Engineer: A phenylalanine juts from a target helix, in a largely hydrophobic site spanning helices, strands and loops. The protein is Disease resistance protein RBA1-like, from Brassicaceae.

Target: MTTRVMQHQVFINFRGEEIRYGFLSHLVAAFVLQGIYFFIDKDEQKGKDLTHLFKRIEESQIALAIFSGKYAQSKWCLNELAKMKELAEKNNLKVIPIFYKVKANDVRNQTGEFGRYFWNLARASSGEEIKKWKEALEFVSHKMGLTLCDNRYPM

Starting minibinder: MTEEEREERRERKRRFLAKVMQALFELIRSIQGGPSEYDEKEMQKLYDKLLKAEEEEDEEEEEQ

Analyst: That is the target's Phe23. The binder covers the site with two helices. Every structure and binding outcome here is computed, with no measurements behind it.

Engineer: Is K19H with V20I likely to gain or lose affinity?

Analyst: Likely to lose it. In the starting design, first-helix Lys19 hydrogen-bonds to the target's Gln34 backbone, and Val20 meets its Ile36 and Ile62. The variant cannot be placed reliably, so the cause is unclear.

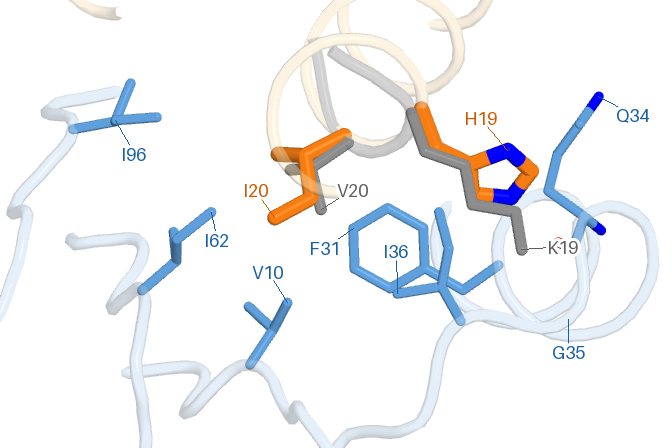
K19H and V20I overlaid on the earlier pose near Gln34, Ile36 and Ile62, with old side chains gray, new ones orange and target residues blue. The close-ups each come from a single predicted structure, whose polar contacts are dashed; only those that persist from model to model count as bonds in the text.

Engineer: What is the expected outcome of F16W with K52R?

Analyst: Probably improved binding, so both carry forward. Trp16 keeps phenylalanine's hold on the target's His8, Gln9, Val10, Gln61 and Ile62 but leaves Ile36. Position 52 makes no lasting contact either way. The binder shifts, bringing its Ser30 against the target's His26; the larger ring may be why.

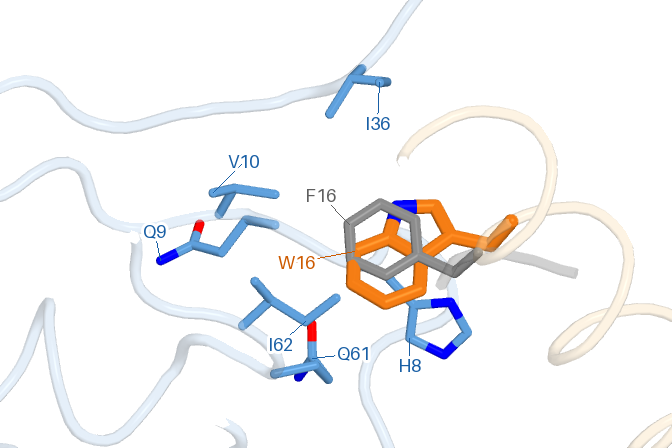
F16W beside the target's His8, Val10 and Ile62.

Engineer: Is K19I with L50D better, worse or equivalent?

Analyst: Predicted to be far worse, with no dependable pose. Lys19 lies against the target's Ile36, and second-helix Leu50 against its Lys94. Aspartate might pair with that lysine, but sacrifices nonpolar contact.

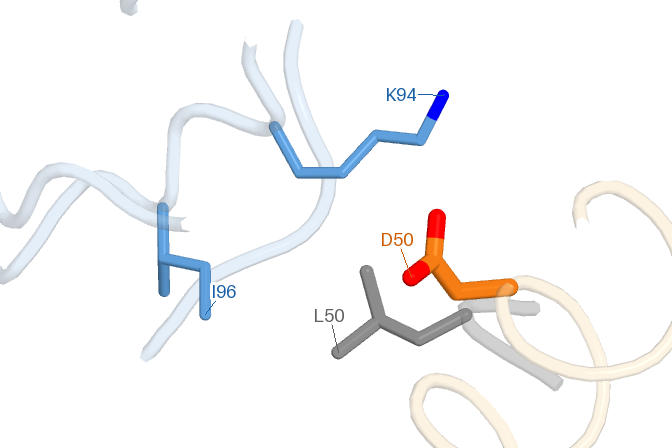
L50D overlaid on the earlier pose near the target's Lys94 and Ile96.

Engineer: Does Q32F with A53E tighten or loosen the modelled complex?

Analyst: It tightens it and becomes the current lead. Gln32 hydrogen-bonds to the target's Cys149 backbone; Phe32 instead rests against Leu148, Cys149 and Arg152, plausibly burying more surface. Position 53 only grazes the target's Lys94 either way, while binder Glu54 gains a salt bridge to it.

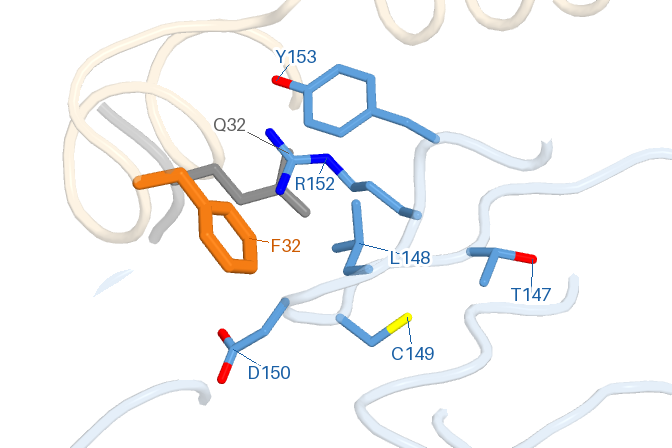
Q32F beside the target's Leu148, Cys149 and Arg152.

Engineer: Would K19M, I31S and L50D gain or lose affinity?

Analyst: Likely a large loss, without a credible pose. Serine is too small to cover the target's Phe23 and His26 as Ile31 does, but losing Lys19's charge or Leu50's bulk could matter too.

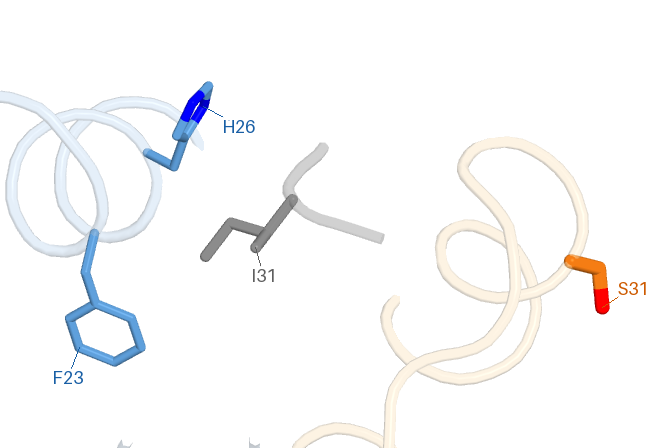
I31S overlaid on the earlier pose near the target's Phe23 and His26.

Engineer: What should we expect from L17E with L27F?

Analyst: Probably much weaker binding. Binder Phe27 keeps leucine's contacts with the target's Phe23, His26 and Leu27, adding Ala30. Leu17 only brushes the target's Ile62, whereas Glu17 presses against it and Lys94. Charge beside a hydrophobic residue, or crowding by the ring, may be costly.

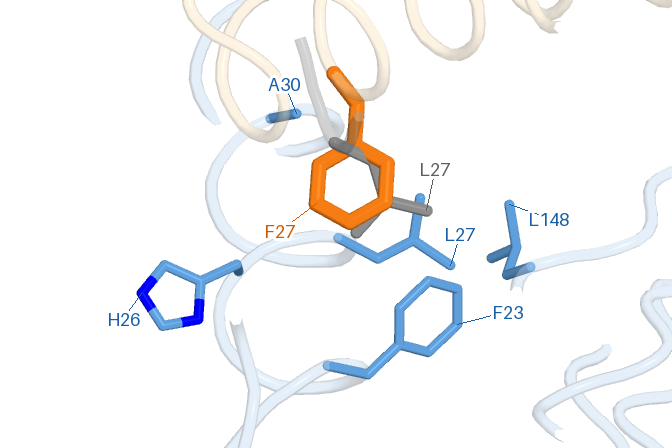
L27F beside the target's Phe23, His26 and Ala30.

Engineer: How does L50W with E54D compare?

Analyst: A far worse binder, by prediction. Trp50 reaches beyond the target's Lys94 to Ile62 and Ile96. The shorter Asp54 keeps the Lys94 salt bridge but no longer lies along that side chain. These contacts hardly explain so large a drop.

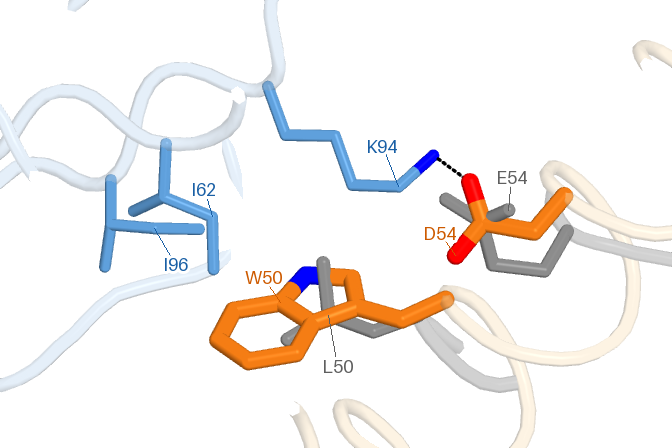
L50W and E54D near the target's Ile62, Lys94 and Ile96.

Engineer: Does S36I with K45I tighten or loosen the model?

Analyst: It loosens it greatly. Loop residue Ser36 skims the target's Arg152, and Lys45 its Met144. Ile36 instead engages Lys101 and Leu148, while Ile45 settles on Met144. However, binder Phe32 leaves the target's Leu148 and Leu24 leaves its Leu146, suggesting that new contacts displace better ones.

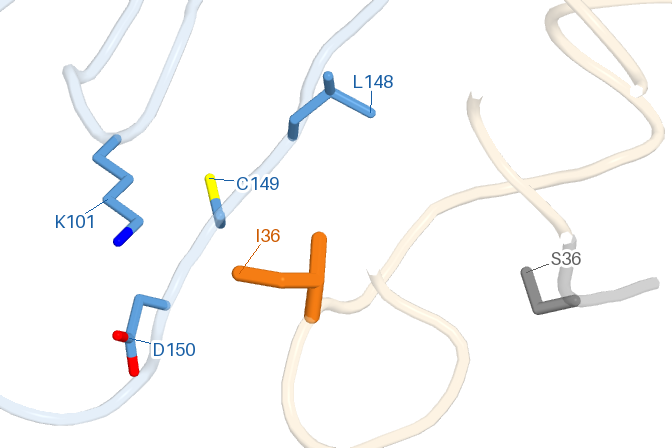
S36I near the target's Lys101 and Leu148, with the old binder overlaid on the new pose.

Engineer: Is affinity likely to rise or fall with I28A and F32M?

Analyst: Likely to fall. Ala28 scarcely reaches the target's Leu148, which Ile28 covers. Met32 keeps Leu148 but loses the ring's contacts with Cys149 and Arg152. Both plausibly leave this patch underfilled.

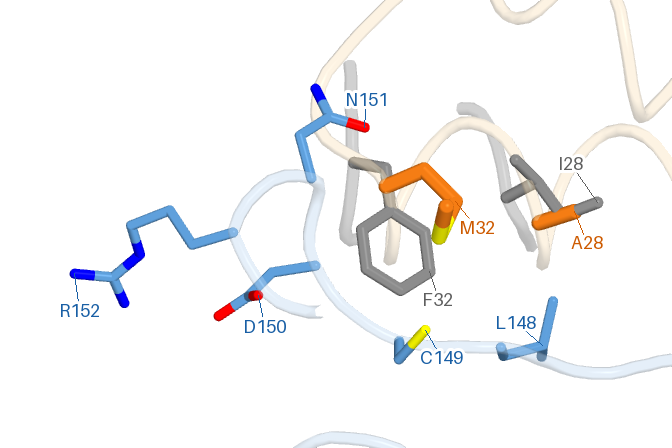
I28A and F32M near the target's Leu148 and Arg152.

Engineer: What is expected of K19R, I31Y and E42Q?

Analyst: Probably improved binding, making this the current lead. Arg19 retains the target's Ile36 and restores the Gln34 backbone bond. Tyr31 extends isoleucine's coverage of Phe23 and His26 to Gly22 and Tyr100, hydrogen-bonding to the latter. Glu42 has no persistent partner, whereas Gln42 meets Leu146 and bonds to Thr147's backbone. Any of these could contribute.

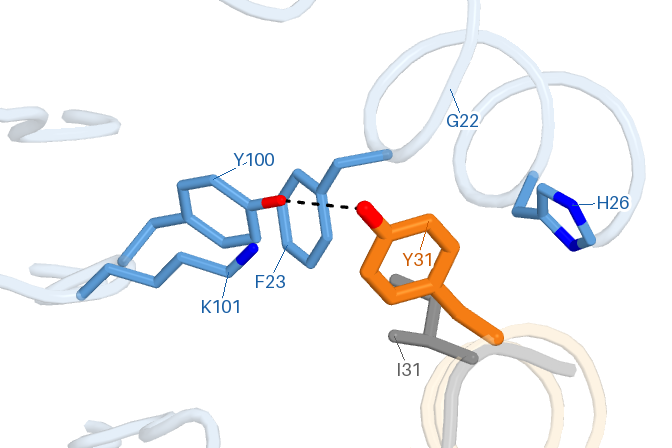
I31Y beside the target's Phe23, His26 and Tyr100.

Engineer: Is V20F with E55S better, worse or equivalent?

Analyst: Equivalent in the prediction, so the current lead stays. Phe20 trades valine's contact with the target's Ile36 for Val10, Phe31, Ile62 and Ile96. Binder Trp16 loses the target's Gln61, perhaps offsetting that. Position 55 stays unengaged.

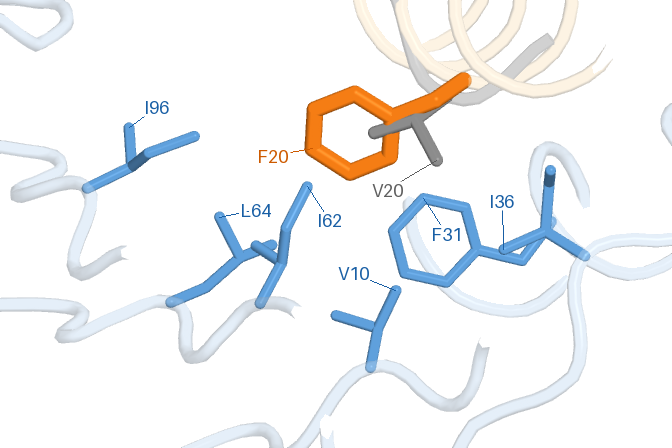
V20F among the target's Val10, Phe31, Ile62 and Ile96.

Engineer: Does W16F with E26L tighten or loosen things?

Analyst: Neither; the modelled complex holds about as well. Phe16 meets the same target residues as tryptophan. First-helix Glu26 skims the target's Ala30 and Leu33, while Leu26 leans on Gln34, with no evident net benefit.

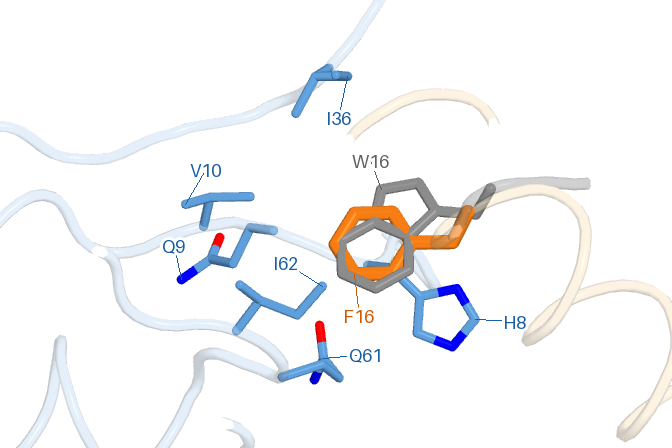
W16F near the target's His8, Gln61 and Ile62.

Engineer: Would E26I, F32M and E53S gain or lose affinity?

Analyst: Likely to lose a great deal. Ile26 makes firmer contact with the target's Ala30 and Gln34, but Met32 gives up Arg152, and Ser53 replaces the current lead's Glu53 salt bridge to Lys94 with a hydrogen bond. Both Met32 variants decline, though neither isolates that mutation.

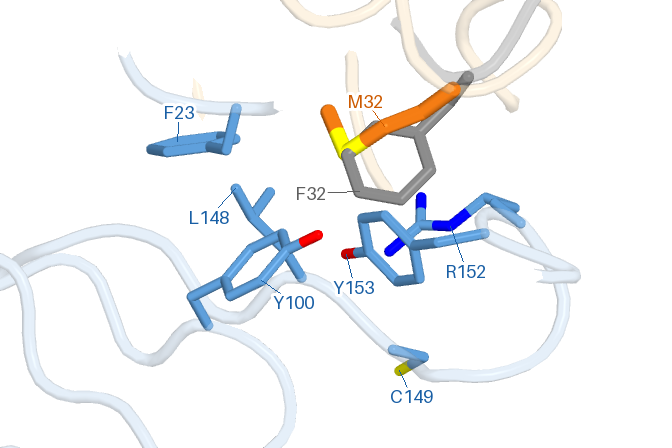
F32M near the target's Leu148 and Arg152.

Engineer: What is the likely outcome of W16F with S30A?

Analyst: Probably diminished binding. Phe16 loses the target's Gln61, and Ala30 cannot make serine's hydrogen bond to its His26. Since W16F is tolerated alongside E26L, the missing hydroxyl is the likelier cause.

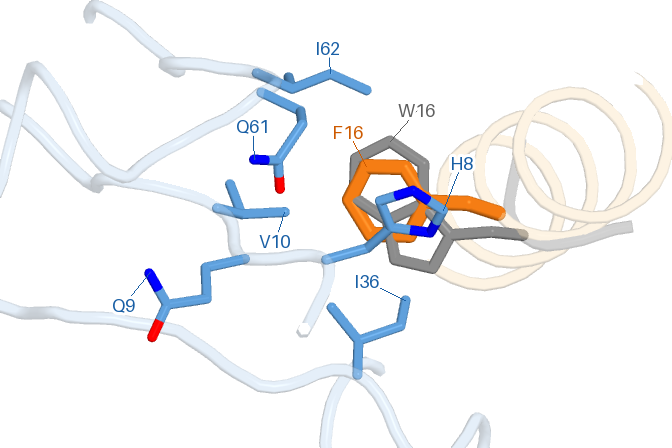
W16F beside the target's Gln9, Val10 and Gln61.

Engineer: How do W16F, Y31L and Y38D rate together?

Analyst: Predicted to be equivalent. Phe16 keeps tryptophan's partners. Leu31 covers the target's Phe23 and His26 but forfeits Gly22 and Tyr100, and Asp38 drops tyrosine's faint contacts with Thr147 and Arg152. Binder Ser30 now touches His26 without bonding, so neither that hydrogen bond nor the Tyr100 one seems essential.

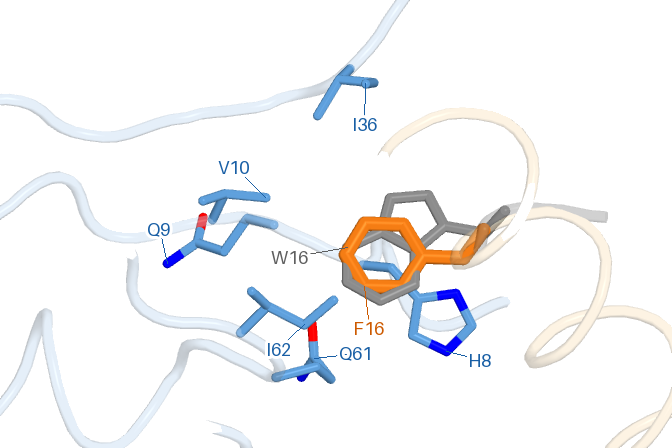
W16F near the target's His8, Val10 and Ile62.

Engineer: Does W16F with V20F tighten or loosen the complex?

Analyst: Neither, in the model. Phe20 leaves the target's Ile36 for Val10, Phe31, Ile62, Leu64 and Ile96, while Phe16 loses Gln9. The pocket apparently accepts a ring without rewarding it.

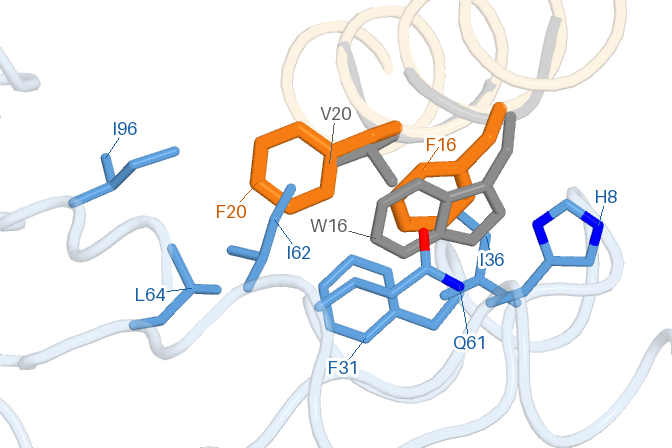
W16F and V20F near the target's His8, Phe31, Ile62 and Leu64.

Engineer: Which design comes out best?

Analyst: The one carrying F16W, K19R, I31Y, Q32F, E42Q, K52R and A53E, predicted to bind far better than the start, with a confidently modelled interface.

Final sequence: MTEEEREERRERKRRWLARVMQALFELIRSYFGGPSEYDEKQMQKLYDKLLREEEEEDEEEEEQ

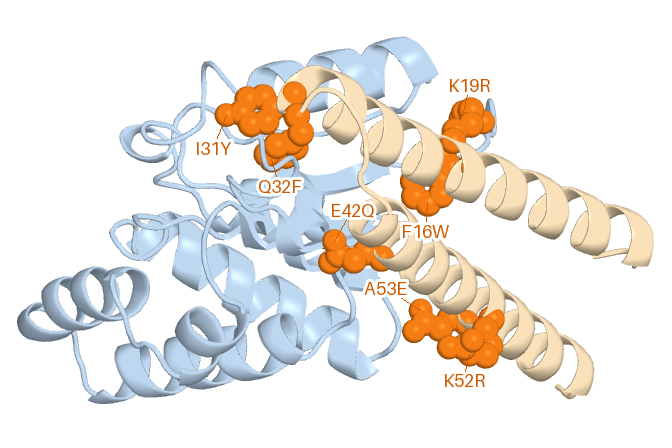
The final complex, with the target pale blue, the binder pale orange and side chains differing from the start as orange spheres.

Engineer: What does this target want from a binder?

Analyst: The predictions favor a hydrophobic first-helix face: an aromatic at 16 against the target's Val10 and Ile62, Leu27 and either tyrosine or leucine at 31 over its Phe23 and His26, and Ile28 and Phe32 on its Leu148. Position 20 takes valine or phenylalanine.

Around that face, they favor a long basic side chain at 19 near the target's Gln34, serine at 30 by its His26, and glutamine at 42 for its Thr147 backbone. Leu50 and glutamates at 53, 54 and 57 surround the target's Lys94.

They disfavor variants that shrink 28, 31 or 32 substantially, replace Leu50 with aspartate or tryptophan, or pair Glu17 with Phe27 or Ile36 with Ile45. These mutations come in groups, so individual blame is tentative, but added contact alone is a poor guide to predicted binding.